# Mutating a nanobody against a Micrococcales single-stranded DNA-binding protein

The surface this nanobody covers is a stretch of beta strands and adjoining loops, where tyrosines and valines lie among charged side chains. It belongs to a single-stranded DNA-binding protein from Micrococcales. All structures and binding outcomes here are predictions, with no experimental measurements behind them.

Target sequence: MSIPTQTCVSGFIVSMGALEQTAKGVHYVRARVGAVAPAGGQIDPGQPVSKVYFDLYVYGDAAERVSRRFRKGDVFLASGRVGHVPATGTVFVAERIGHDAKRTTYRVVRTHQRRQRALHRREVDEQATPSAPGSATASIPAHAGAI

Starting nanobody: QVQLQESGGGLVAAGGSLRLSCAASGNISSNDVMGWYRQAPGKERELVASILDPDRIKYADSVKGRFTISRDNAKNTVYLAMASLKPEDTAVYYCAAISYEYDFDTGDFYVAYVYWGQGTQVTVSS

Computed backbone of the complex, before any changes:
């Protein structure tokens, strides 16, 4: 028996993009993010710490909330999948994202109604398939194949 | 609907310079990859340069060091500054915008849309 795990990234927000929609009307937001590399105990004294920058995407109903709640400089954790955009390189597609509580001061509103709704939503999210629809390719002109 | 309008083409002597512009109308996103392609007579259309932002730029090997692509999202415009032009640069230059979207089933990004301009002729005389 193994513990279910997910790929996770952590870092900071460089910039938040505008809320947009896919061709099928699914909301999404793209953020530029950074992470410190190398991420471990093999940093030699005096070695410069480098930052890795990449795009992070959030799709679906949560995209509007993420676009409002995350700002430049915020420290985040996200779970999801590594993706690749052919023209621009490696990205991260977040299924879940939150502020890093160890490095961020915030409060959680807890009432009986809010707590019950939050627990119900988490149960639905944990059992649900990803919210974004499957691929439906638009017609691509013959010239597009040369790209 | 998105429409792309190129300008700035023309006839120029070898060693000269030109600056192409491509203005986009409609719903071009800053997330779309924009670029310049060219097609010389009897040849296939080829990538010249593409840009998402200043950190994500590609050039064809044949134009590196001579051409510079830039993008102004506020004006929805992409530019190609061409210097040290050679007769082999003679072609119709097309502006393109490419929108990539994520497929949750496959985990791959795919081309959702490609928009092309009408093309502008660049002729480099010896």
């Amino acid at each position: 028996m193994s513990i279910p795990t997910q790929t996770c990234v952590s870092g900071f927000i460089v910039s938040m993009g505008a809320l947009e929609q896919t061709a099928k009307g699914v909301h999404y937001v793209r953020a530029r993010v950074g992470a410190v590399a190398p991420a471990g105990g093999q940093i030699d004294p005096g070695q410069p710490v480098s930052k890795v920058y990449f795009d992070l995407y959030v799709y679906g109903d949560a995209a509007e909330r993420v676009s409002r709640r995350f700002r430049k400089g915020d420290v985040f954790l996200a779970s999801g999948r590594v993706g690749h955009v052919p023209a621009t390189g490696t990205v991260f597609v977040a299924e879940r994202i939150g502020h890093d509580a160890k490095r961020t001061t915030y409060r959680v509103v807890r009432t009986h109604q809010r707590r019950q709704r939050a627990l119900h939503r988490r149960e639905v999210d944990e059992q649900a398939t990803p919210s974004a629809p499957g691929s439906a390719t638009a017609s691509i002109p013959a010239h597009a194949g040369a790209i | 609907q998105v429409q792309l309008q190129e300008s700035g083409g023309g006839l120029v002597a070898a060693g000269g310079s030109l600056r192409l512009s491509c203005a986009a109308s409609g719903n071009i996103s800053s997330n779309d990859v924009m670029g310049w392609y060219r097609q010389a007579p009897g040849k296939e259309r080829e990538l010249v340069a593409s840009i998402l932002d200043p950190d994500r730029i590609k050039y064809a090997d044949s134009v590196k060091g001579r051409f510079t692509i830039s993008r102004d999202n506020a004006k929805n415009t992409v530019y190609l500054a061409m210097a040290s032009l050679k007769p082999e640069d003679t072609a119709v230059y097309y502006c393109a915008a490419i929108s990539y979207e994520y497929d949750f089933d496959t985990g791959d990004f795919y081309v959702a849309y490609v928009y092309w301009g009408q093309g502008t002729q660049v002729t480099v005389s010896s």

Numbering runs sequentially along each chain and follows no antibody scheme. The nanobody's three binding loops all reach the target. CDR1 meets target Glu20, Tyr28 and Arg30, while CDR2 lies by target Arg32, Asp55 and the region from Pro86 to Thr88. CDR3 spreads from target Thr22 and Ala23 across Tyr57, Tyr59, Arg81 and nearby valines.

Every mutation is in the binder, and each variant is built from, and compared with, the best design so far.

## Leu52 to Gly, Gly107 to Leu and Tyr113 to Ala

The reading for Leu52 to Gly, Gly107 to Leu and Tyr113 to Ala is a large predicted loss in affinity. No reliable complex emerges. Originally, Leu52 in CDR2 rests on target Thr88, while in CDR3 Tyr113 rests on target Ala23 and Gly107 grazes target Arg81. Removing packing surface and restricting a flexible glycine position could both contribute. The starting design stays.

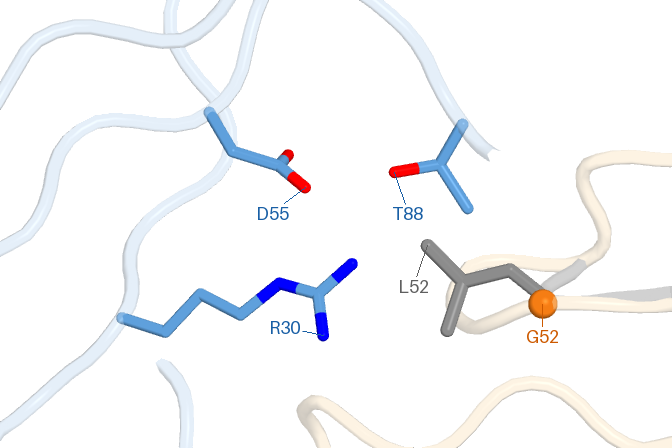
Binder Leu52 to Gly with target Arg30, Asp55 and Thr88, showing the old side chain in gray, the new in orange and target residues in blue. The close-ups each come from a single predicted structure, whose polar contacts are dashed; the text follows the consensus of the predictions, so the two can differ.

## Arg56 to Ser, Phe104 to Val and Tyr113 to Leu

What Arg56 to Ser, Phe104 to Val and Tyr113 to Leu produce is weaker predicted binding. Arg56 in CDR2 forms a salt bridge with target Asp55 but sits close to the like charges of target Arg30 and Arg32. Serine gives up both the attraction and the repulsion, still touching target Thr88.

In CDR3, Val104 keeps a backbone hydrogen bond to target Arg81 but loses target Tyr59, and Leu113 leaves target Ala23. Binder Asp53 gains a salt bridge to target Arg30, apparently too little to compensate.

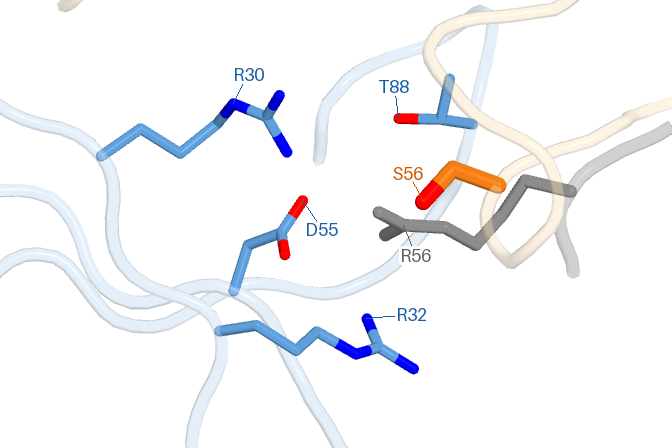
Binder Arg56 to Ser with target Arg30, Arg32, Asp55 and Thr88.

## Ile98 to Trp and Glu101 to Asn

Here Ile98 to Trp and Glu101 to Asn are examined. Predicted binding is greatly diminished, and the binder cannot be placed with confidence. Glu101 normally lies against target Thr22 and hydrogen bonds to the backbone of target Ala23, which the shorter asparagine may not reach. Ile98 has no lasting target contact, but a bulky tryptophan there could distort CDR3.

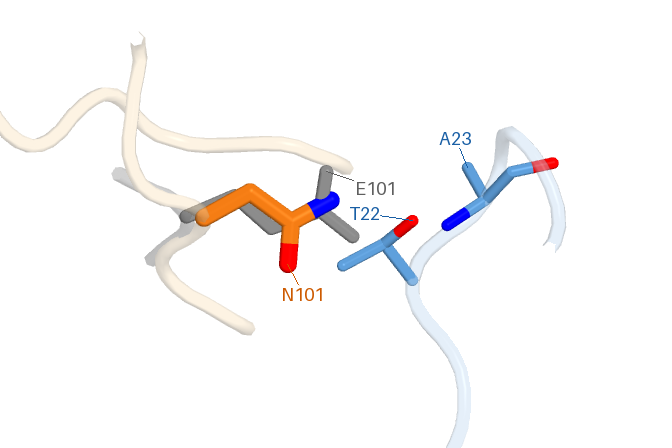
Binder Glu101 to Asn with target Thr22 and Ala23.

## Ser30 to Asp and Tyr102 to Trp

The variant with Ser30 to Asp and Tyr102 to Trp is predicted to gain affinity. Tyr102 in CDR3 packs against target Tyr59 and Val93 and hydrogen bonds to target Arg81. Tryptophan gives up that bond but extends the packing over target Arg81 and Gly83. A glycine leaves exposed backbone that a broad, flat ring can cover, which plausibly explains the gain.

Position 30 in CDR1 only brushes target Glu20 and Arg30 before and after, although a contribution cannot be excluded. Both mutations are carried forward.

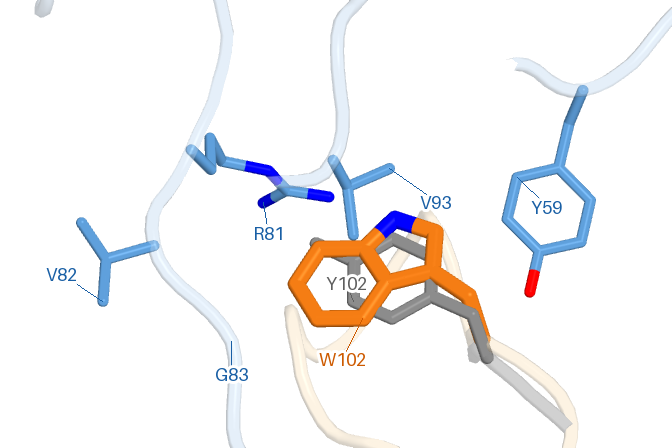
Binder Tyr102 to Trp with target Tyr59, Arg81, Val82, Gly83 and Val93.

## Glu101 to Trp and Tyr113 to Glu

The pairing of Glu101 to Trp and Tyr113 to Glu is likely detrimental to binding. Trp101 lies against target Thr22 and Ala23 but lacks glutamate's hydrogen bond to the backbone there. Glu113 loses an already faint contact with target Ala23. Elsewhere, binder Trp102 gains a backbone hydrogen bond to target Tyr59, while binder Asn31 loses its bond to target Tyr28. Bulk seems a poor substitute for the polar contact at 101.

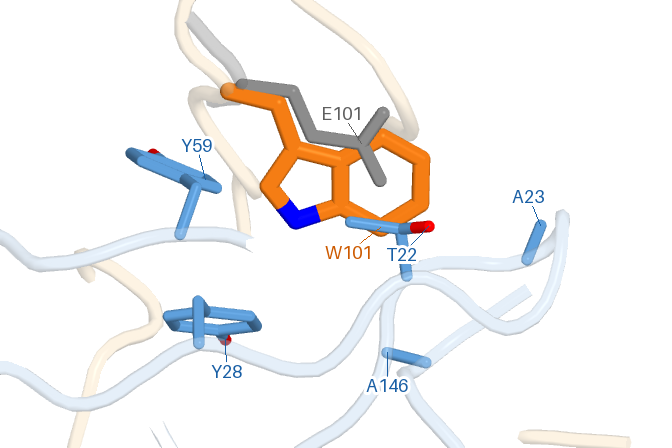
Binder Glu101 to Trp with target Thr22, Ala23, Tyr28 and Tyr59.

## Ser29 to Lys and Asn31 to Tyr

With Ser29 to Lys and Asn31 to Tyr, the binder is expected to bind much less tightly. In CDR1, Ser29 hydrogen bonds to target Glu20, and Asn31 to target Tyr28 and Arg30. Lys29 instead leans on target Glu20 and bonds to the backbone of target Gln21. Tyr31 spreads toward target Gly17 and bonds to the backbone of target Ala18 and Arg30.

Despite these new contacts, the binder shifts and its Leu52 loses target Arg30. The larger side chains may fit only by displacing it.

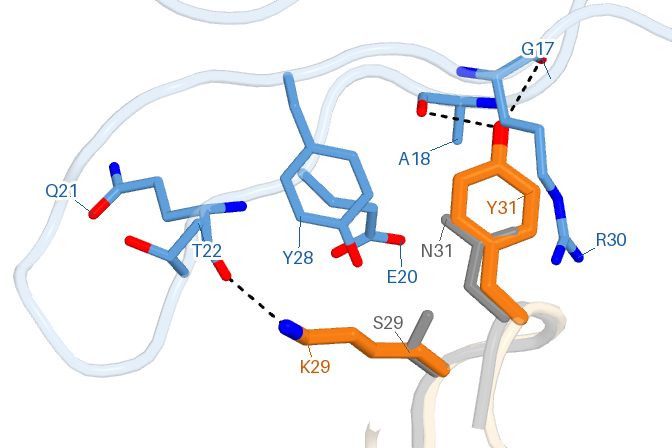
Binder Ser29 to Lys and Asn31 to Tyr with target Glu20, Gln21, Tyr28 and Arg30.

## Trp102 to Tyr and Phe104 to Pro

For Trp102 to Tyr and Phe104 to Pro, the verdict is a probable loss in affinity. Tyrosine recovers its hydrogen bond to target Arg81 but gives up the packing on target Arg81 and Gly83. Pro104 retains the backbone bond to target Arg81 and leaves target Tyr59. The result fits a preference for tryptophan at 102, though proline's rigidity could also matter.

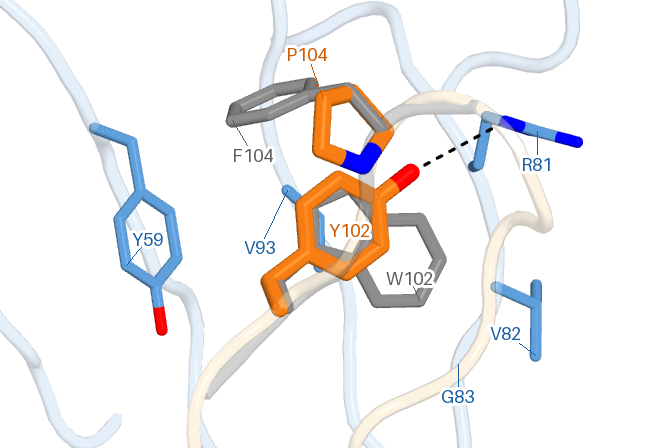
Binder Trp102 to Tyr and Phe104 to Pro with target Tyr59, Arg81, Gly83 and Val93.

## Phe104 to Met and Tyr113 to Val

What Phe104 to Met and Tyr113 to Val produce is essentially unaltered predicted binding. Methionine loses phenylalanine's contact with target Tyr59 but preserves the backbone bond to target Arg81. Val113 skims target Ala23, as tyrosine does. Neither aromatic ring appears essential, and the best design so far is unchanged.

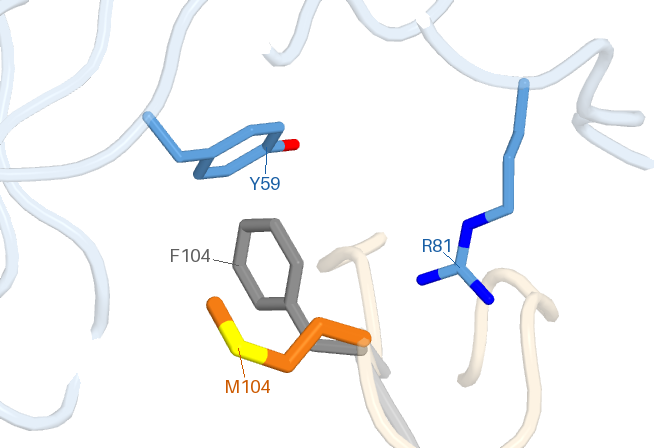
Binder Phe104 to Met with target Tyr59 and Arg81.

## Phe104 to Val and Gly107 to Pro

Here Phe104 to Val and Gly107 to Pro are tested. Modelled binding falls sharply. Pro107 presses on target Arg81, which glycine hardly reaches, but the binder shifts and Val104 holds neither target Tyr59 nor the backbone bond to target Arg81. A branched valine and a rigid proline may together deny CDR3 the shape it needs.

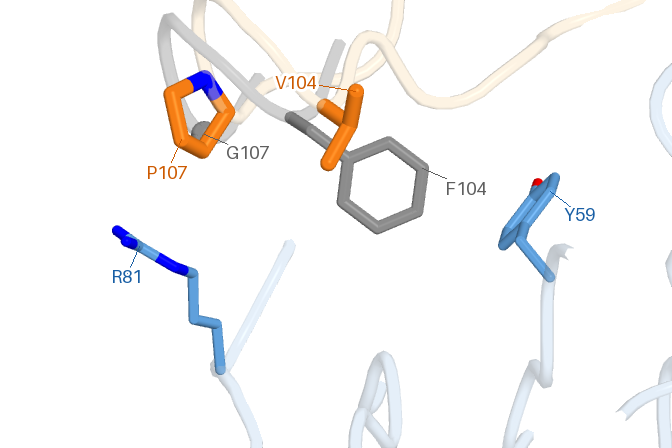
Binder Phe104 to Val and Gly107 to Pro with target Tyr59 and Arg81.

## Asp30 to Leu and Phe104 to His

The variant with Asp30 to Leu and Phe104 to His is predicted to keep about the same affinity, and is not adopted. Leu30 remains at the fringe of target Glu20 and Arg30. Histidine, like methionine, loses target Tyr59 while keeping the backbone bond to target Arg81. The apparent tolerance at position 30 also points to Trp102 as the likelier source of the earlier gain.

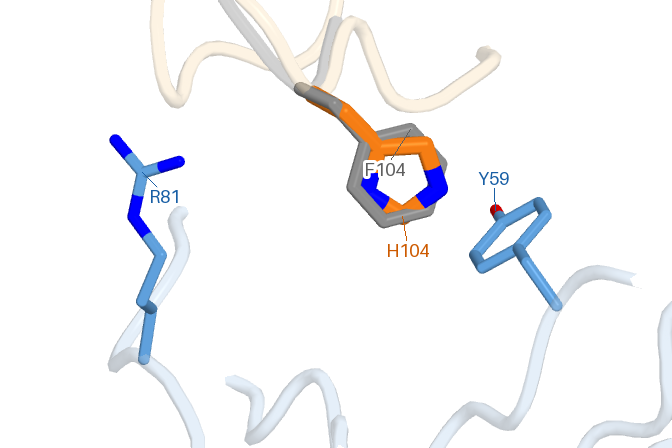
Binder Phe104 to His with target Tyr59 and Arg81.

## Leu52 to Val and Phe109 to Tyr

Combining Leu52 to Val and Phe109 to Tyr is likely detrimental to binding. Phe109 in CDR3 sits among target Tyr57, His84, Val85, Val91 and Val93. Tyrosine keeps the valines and adds target Gly83 and a hydrogen bond to target Tyr59, but loses target Tyr57 and His84. Its hydroxyl may reposition the ring in this largely nonpolar patch.

The shorter Val52 withdraws from target Arg30 and Thr88. CDR1 also rearranges, with binder Asn31 trading target Arg30 for Glu20 and binder Ser29 losing its hydrogen bond. Either mutation could be responsible.

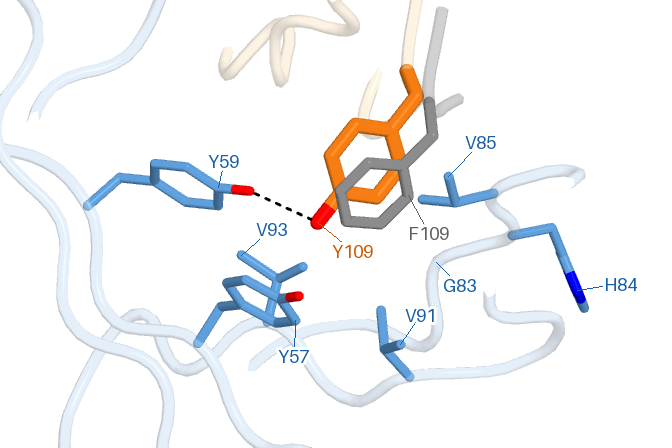
Binder Phe109 to Tyr with target Tyr57, Tyr59, His84, Val85, Val91 and Val93.

## Asn31 to Phe, Phe104 to Val and Tyr113 to Ile

With Asn31 to Phe, Phe104 to Val and Tyr113 to Ile, the binder is expected to bind less tightly. It adopts a different orientation, in which none of the new side chains keeps a stable target contact. Phenylalanine cannot reproduce asparagine's hydrogen bonds to target Tyr28 and Arg30, and the bond from position 104 to target Arg81 also disappears. Losing these anchors may explain the move.

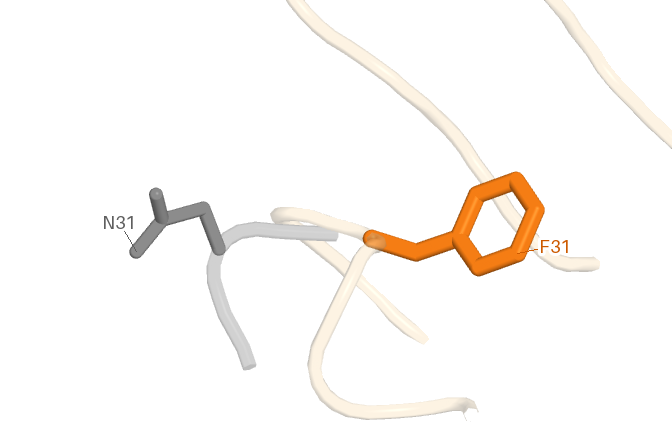
Binder Asn31 to Phe, with the old binder laid onto the new pose and no target residue near enough to draw.

## Lys58 to Ile, Glu101 to Asn and Phe109 to Leu

The reading for Lys58 to Ile, Glu101 to Asn and Phe109 to Leu is a large predicted loss in affinity. No dependable binding arrangement is found. Lys58 in CDR2 ordinarily lies on target Ala87 and hydrogen bonds to the backbone of target Pro86, a bond isoleucine's side chain cannot make. Asn101 may fall short of target Ala23, and Leu109 offers the target's valines less surface. These effects cannot be separated.

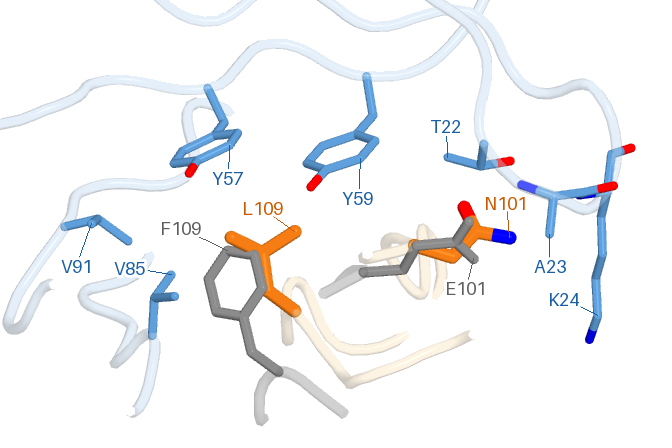
Binder Phe109 to Leu and Glu101 to Asn, laid onto the earlier pose, with target Thr22, Ala23, Tyr57, Val85 and Val91.

## Lys58 to Glu, Trp102 to Tyr and Phe104 to Pro

What Lys58 to Glu, Trp102 to Tyr and Phe104 to Pro produce is far weaker predicted binding. The same CDR3 pair without Glu58 gives a smaller loss and a defined complex, whereas here the placement is uncertain. The extra damage therefore points to Glu58, whose carboxylate is probably ill suited to the backbone oxygen of target Pro86.

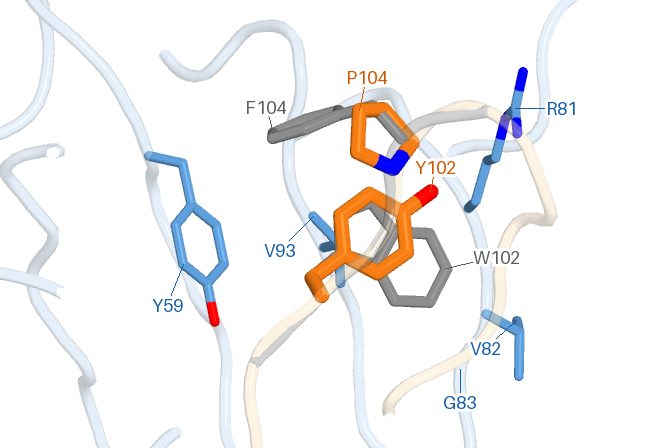
Binder Trp102 to Tyr and Phe104 to Pro with target Tyr59, Arg81, Val82, Gly83 and Val93.

## Lys58 to Tyr and Trp102 to Leu

Here Lys58 to Tyr and Trp102 to Leu are examined. Predicted binding is greatly diminished. Tyr58 loses target Pro86 and Ala87, while Leu102 keeps target Tyr59 and Val93 but uncovers target Arg81 and Gly83. The binder shifts, and its Arg56 leaves target Thr88. Weakening two loops together probably loosens the whole fit.

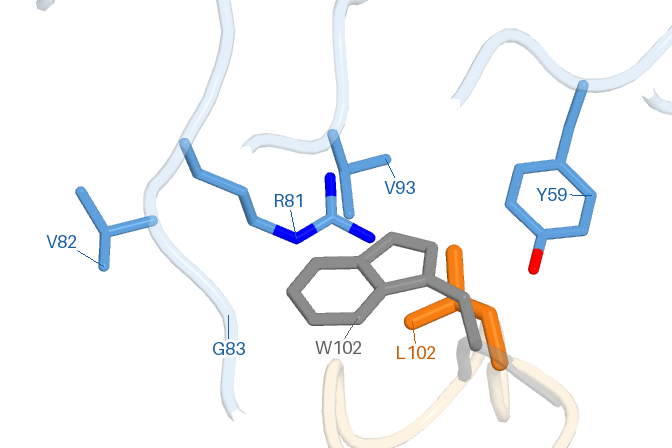
Binder Trp102 to Leu with target Tyr59, Arg81, Gly83 and Val93.

## Arg56 to Asn and Ile57 to Thr

The variant with Arg56 to Asn and Ile57 to Thr is predicted to gain affinity. Asparagine replaces the salt bridge to target Asp55 with a hydrogen bond, keeps target Thr88, and removes a positive charge from beside target Arg30 and Arg32. Serine, tried in a different combination, also removes the charge but makes no such bond, so asparagine may succeed by doing both.

Nearby, binder Ser50 gains a hydrogen bond to the backbone of target Ala87, and binder Val33 takes over from Leu52 against target Thr88. Position 57 stays off the target but could influence the shape of CDR2. Both mutations are carried forward.

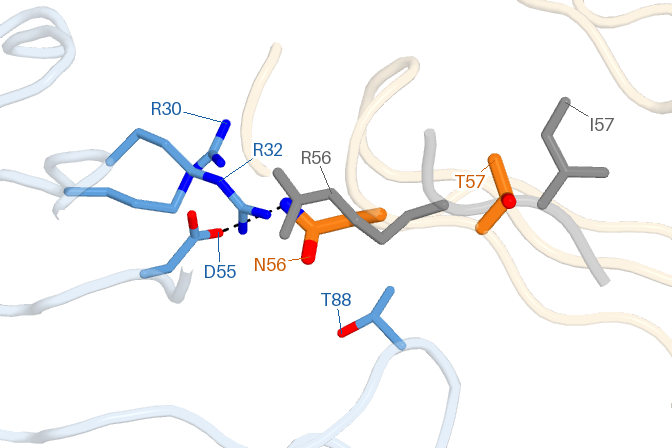
Binder Arg56 to Asn and Ile57 to Thr with target Arg30, Arg32, Asp55 and Thr88.

## Asp108 to Arg, Tyr113 to Lys and Val114 to Asp

The combination of Asp108 to Arg, Tyr113 to Lys and Val114 to Asp is likely beneficial for binding. Neither position 108 nor 114 holds the target before or after, and Lys113 only grazes target Ala23, where tyrosine packs. The contacts do not explain the gain, though altered charge or CDR3 shape might. All three mutations are kept.

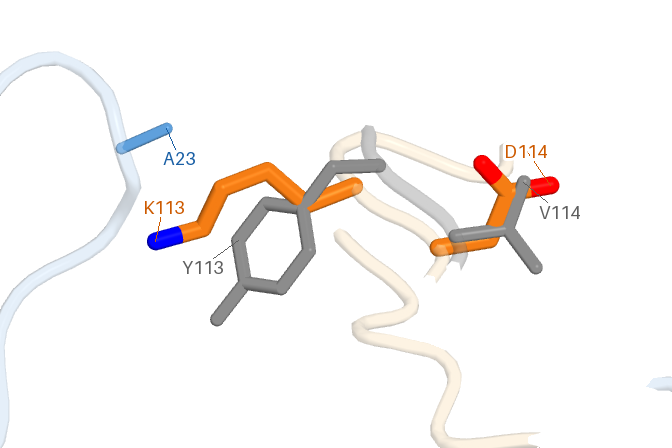
Binder Tyr113 to Lys and Val114 to Asp with target Ala23.

## The resulting design

This last variant is the best overall, with a confidently modelled interface and far stronger predicted binding than the start. It carries Ser30 to Asp, Arg56 to Asn, Ile57 to Thr, Tyr102 to Trp, Asp108 to Arg, Tyr113 to Lys and Val114 to Asp.

Final nanobody: QVQLQESGGGLVAAGGSLRLSCAASGNISDNDVMGWYRQAPGKERELVASILDPDNTKYADSVKGRFTISRDNAKNTVYLAMASLKPEDTAVYYCAAISYEWDFDTGRFYVAKDYWGQGTQVTVSS

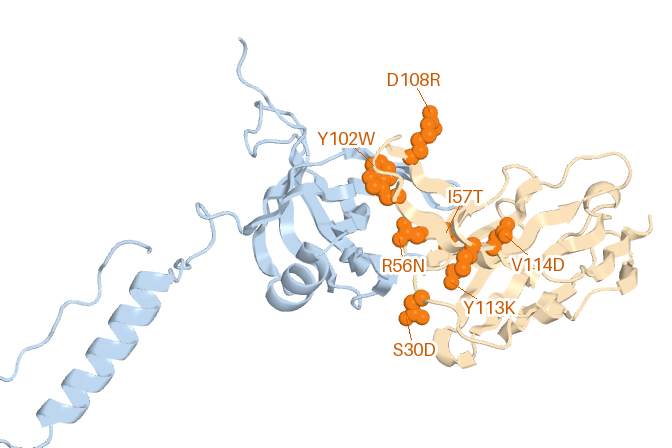
The final complex, with the target pale blue, the binder pale orange and side chains that differ from the start as orange spheres.

## What this target wants from a binder

The predictions favor aromatic rings from CDR3 on the target's strands: Trp102 over target Tyr59, Arg81, Gly83 and Val93, and Phe109 among target Tyr57, His84 and the valines. Binder Glu101 bonds to the backbone of target Ala23. Binder position 104 supplies a backbone bond to target Arg81 and accepts phenylalanine, methionine or histidine.

Around the target's charged residues, the predictions favor compact polar side chains: binder Ser29 for target Glu20, Asn31 for target Tyr28 and Arg30, and Asn56 for target Asp55. Binder Leu52 and Lys58 are worth keeping against target Arg30 and Ala87 respectively, while binder positions 30 and 113 appear more permissive.

Because mutations are tried in groups, most cautions are inferences. The predictions argue against bulky residues at binder positions 29 and 31, acid at 58, replacement of Glu101 or Gly107, and valine or proline at 104. They also suggest keeping positive charge away from target Arg30 and Arg32, and avoiding added contacts that push the binder out of position.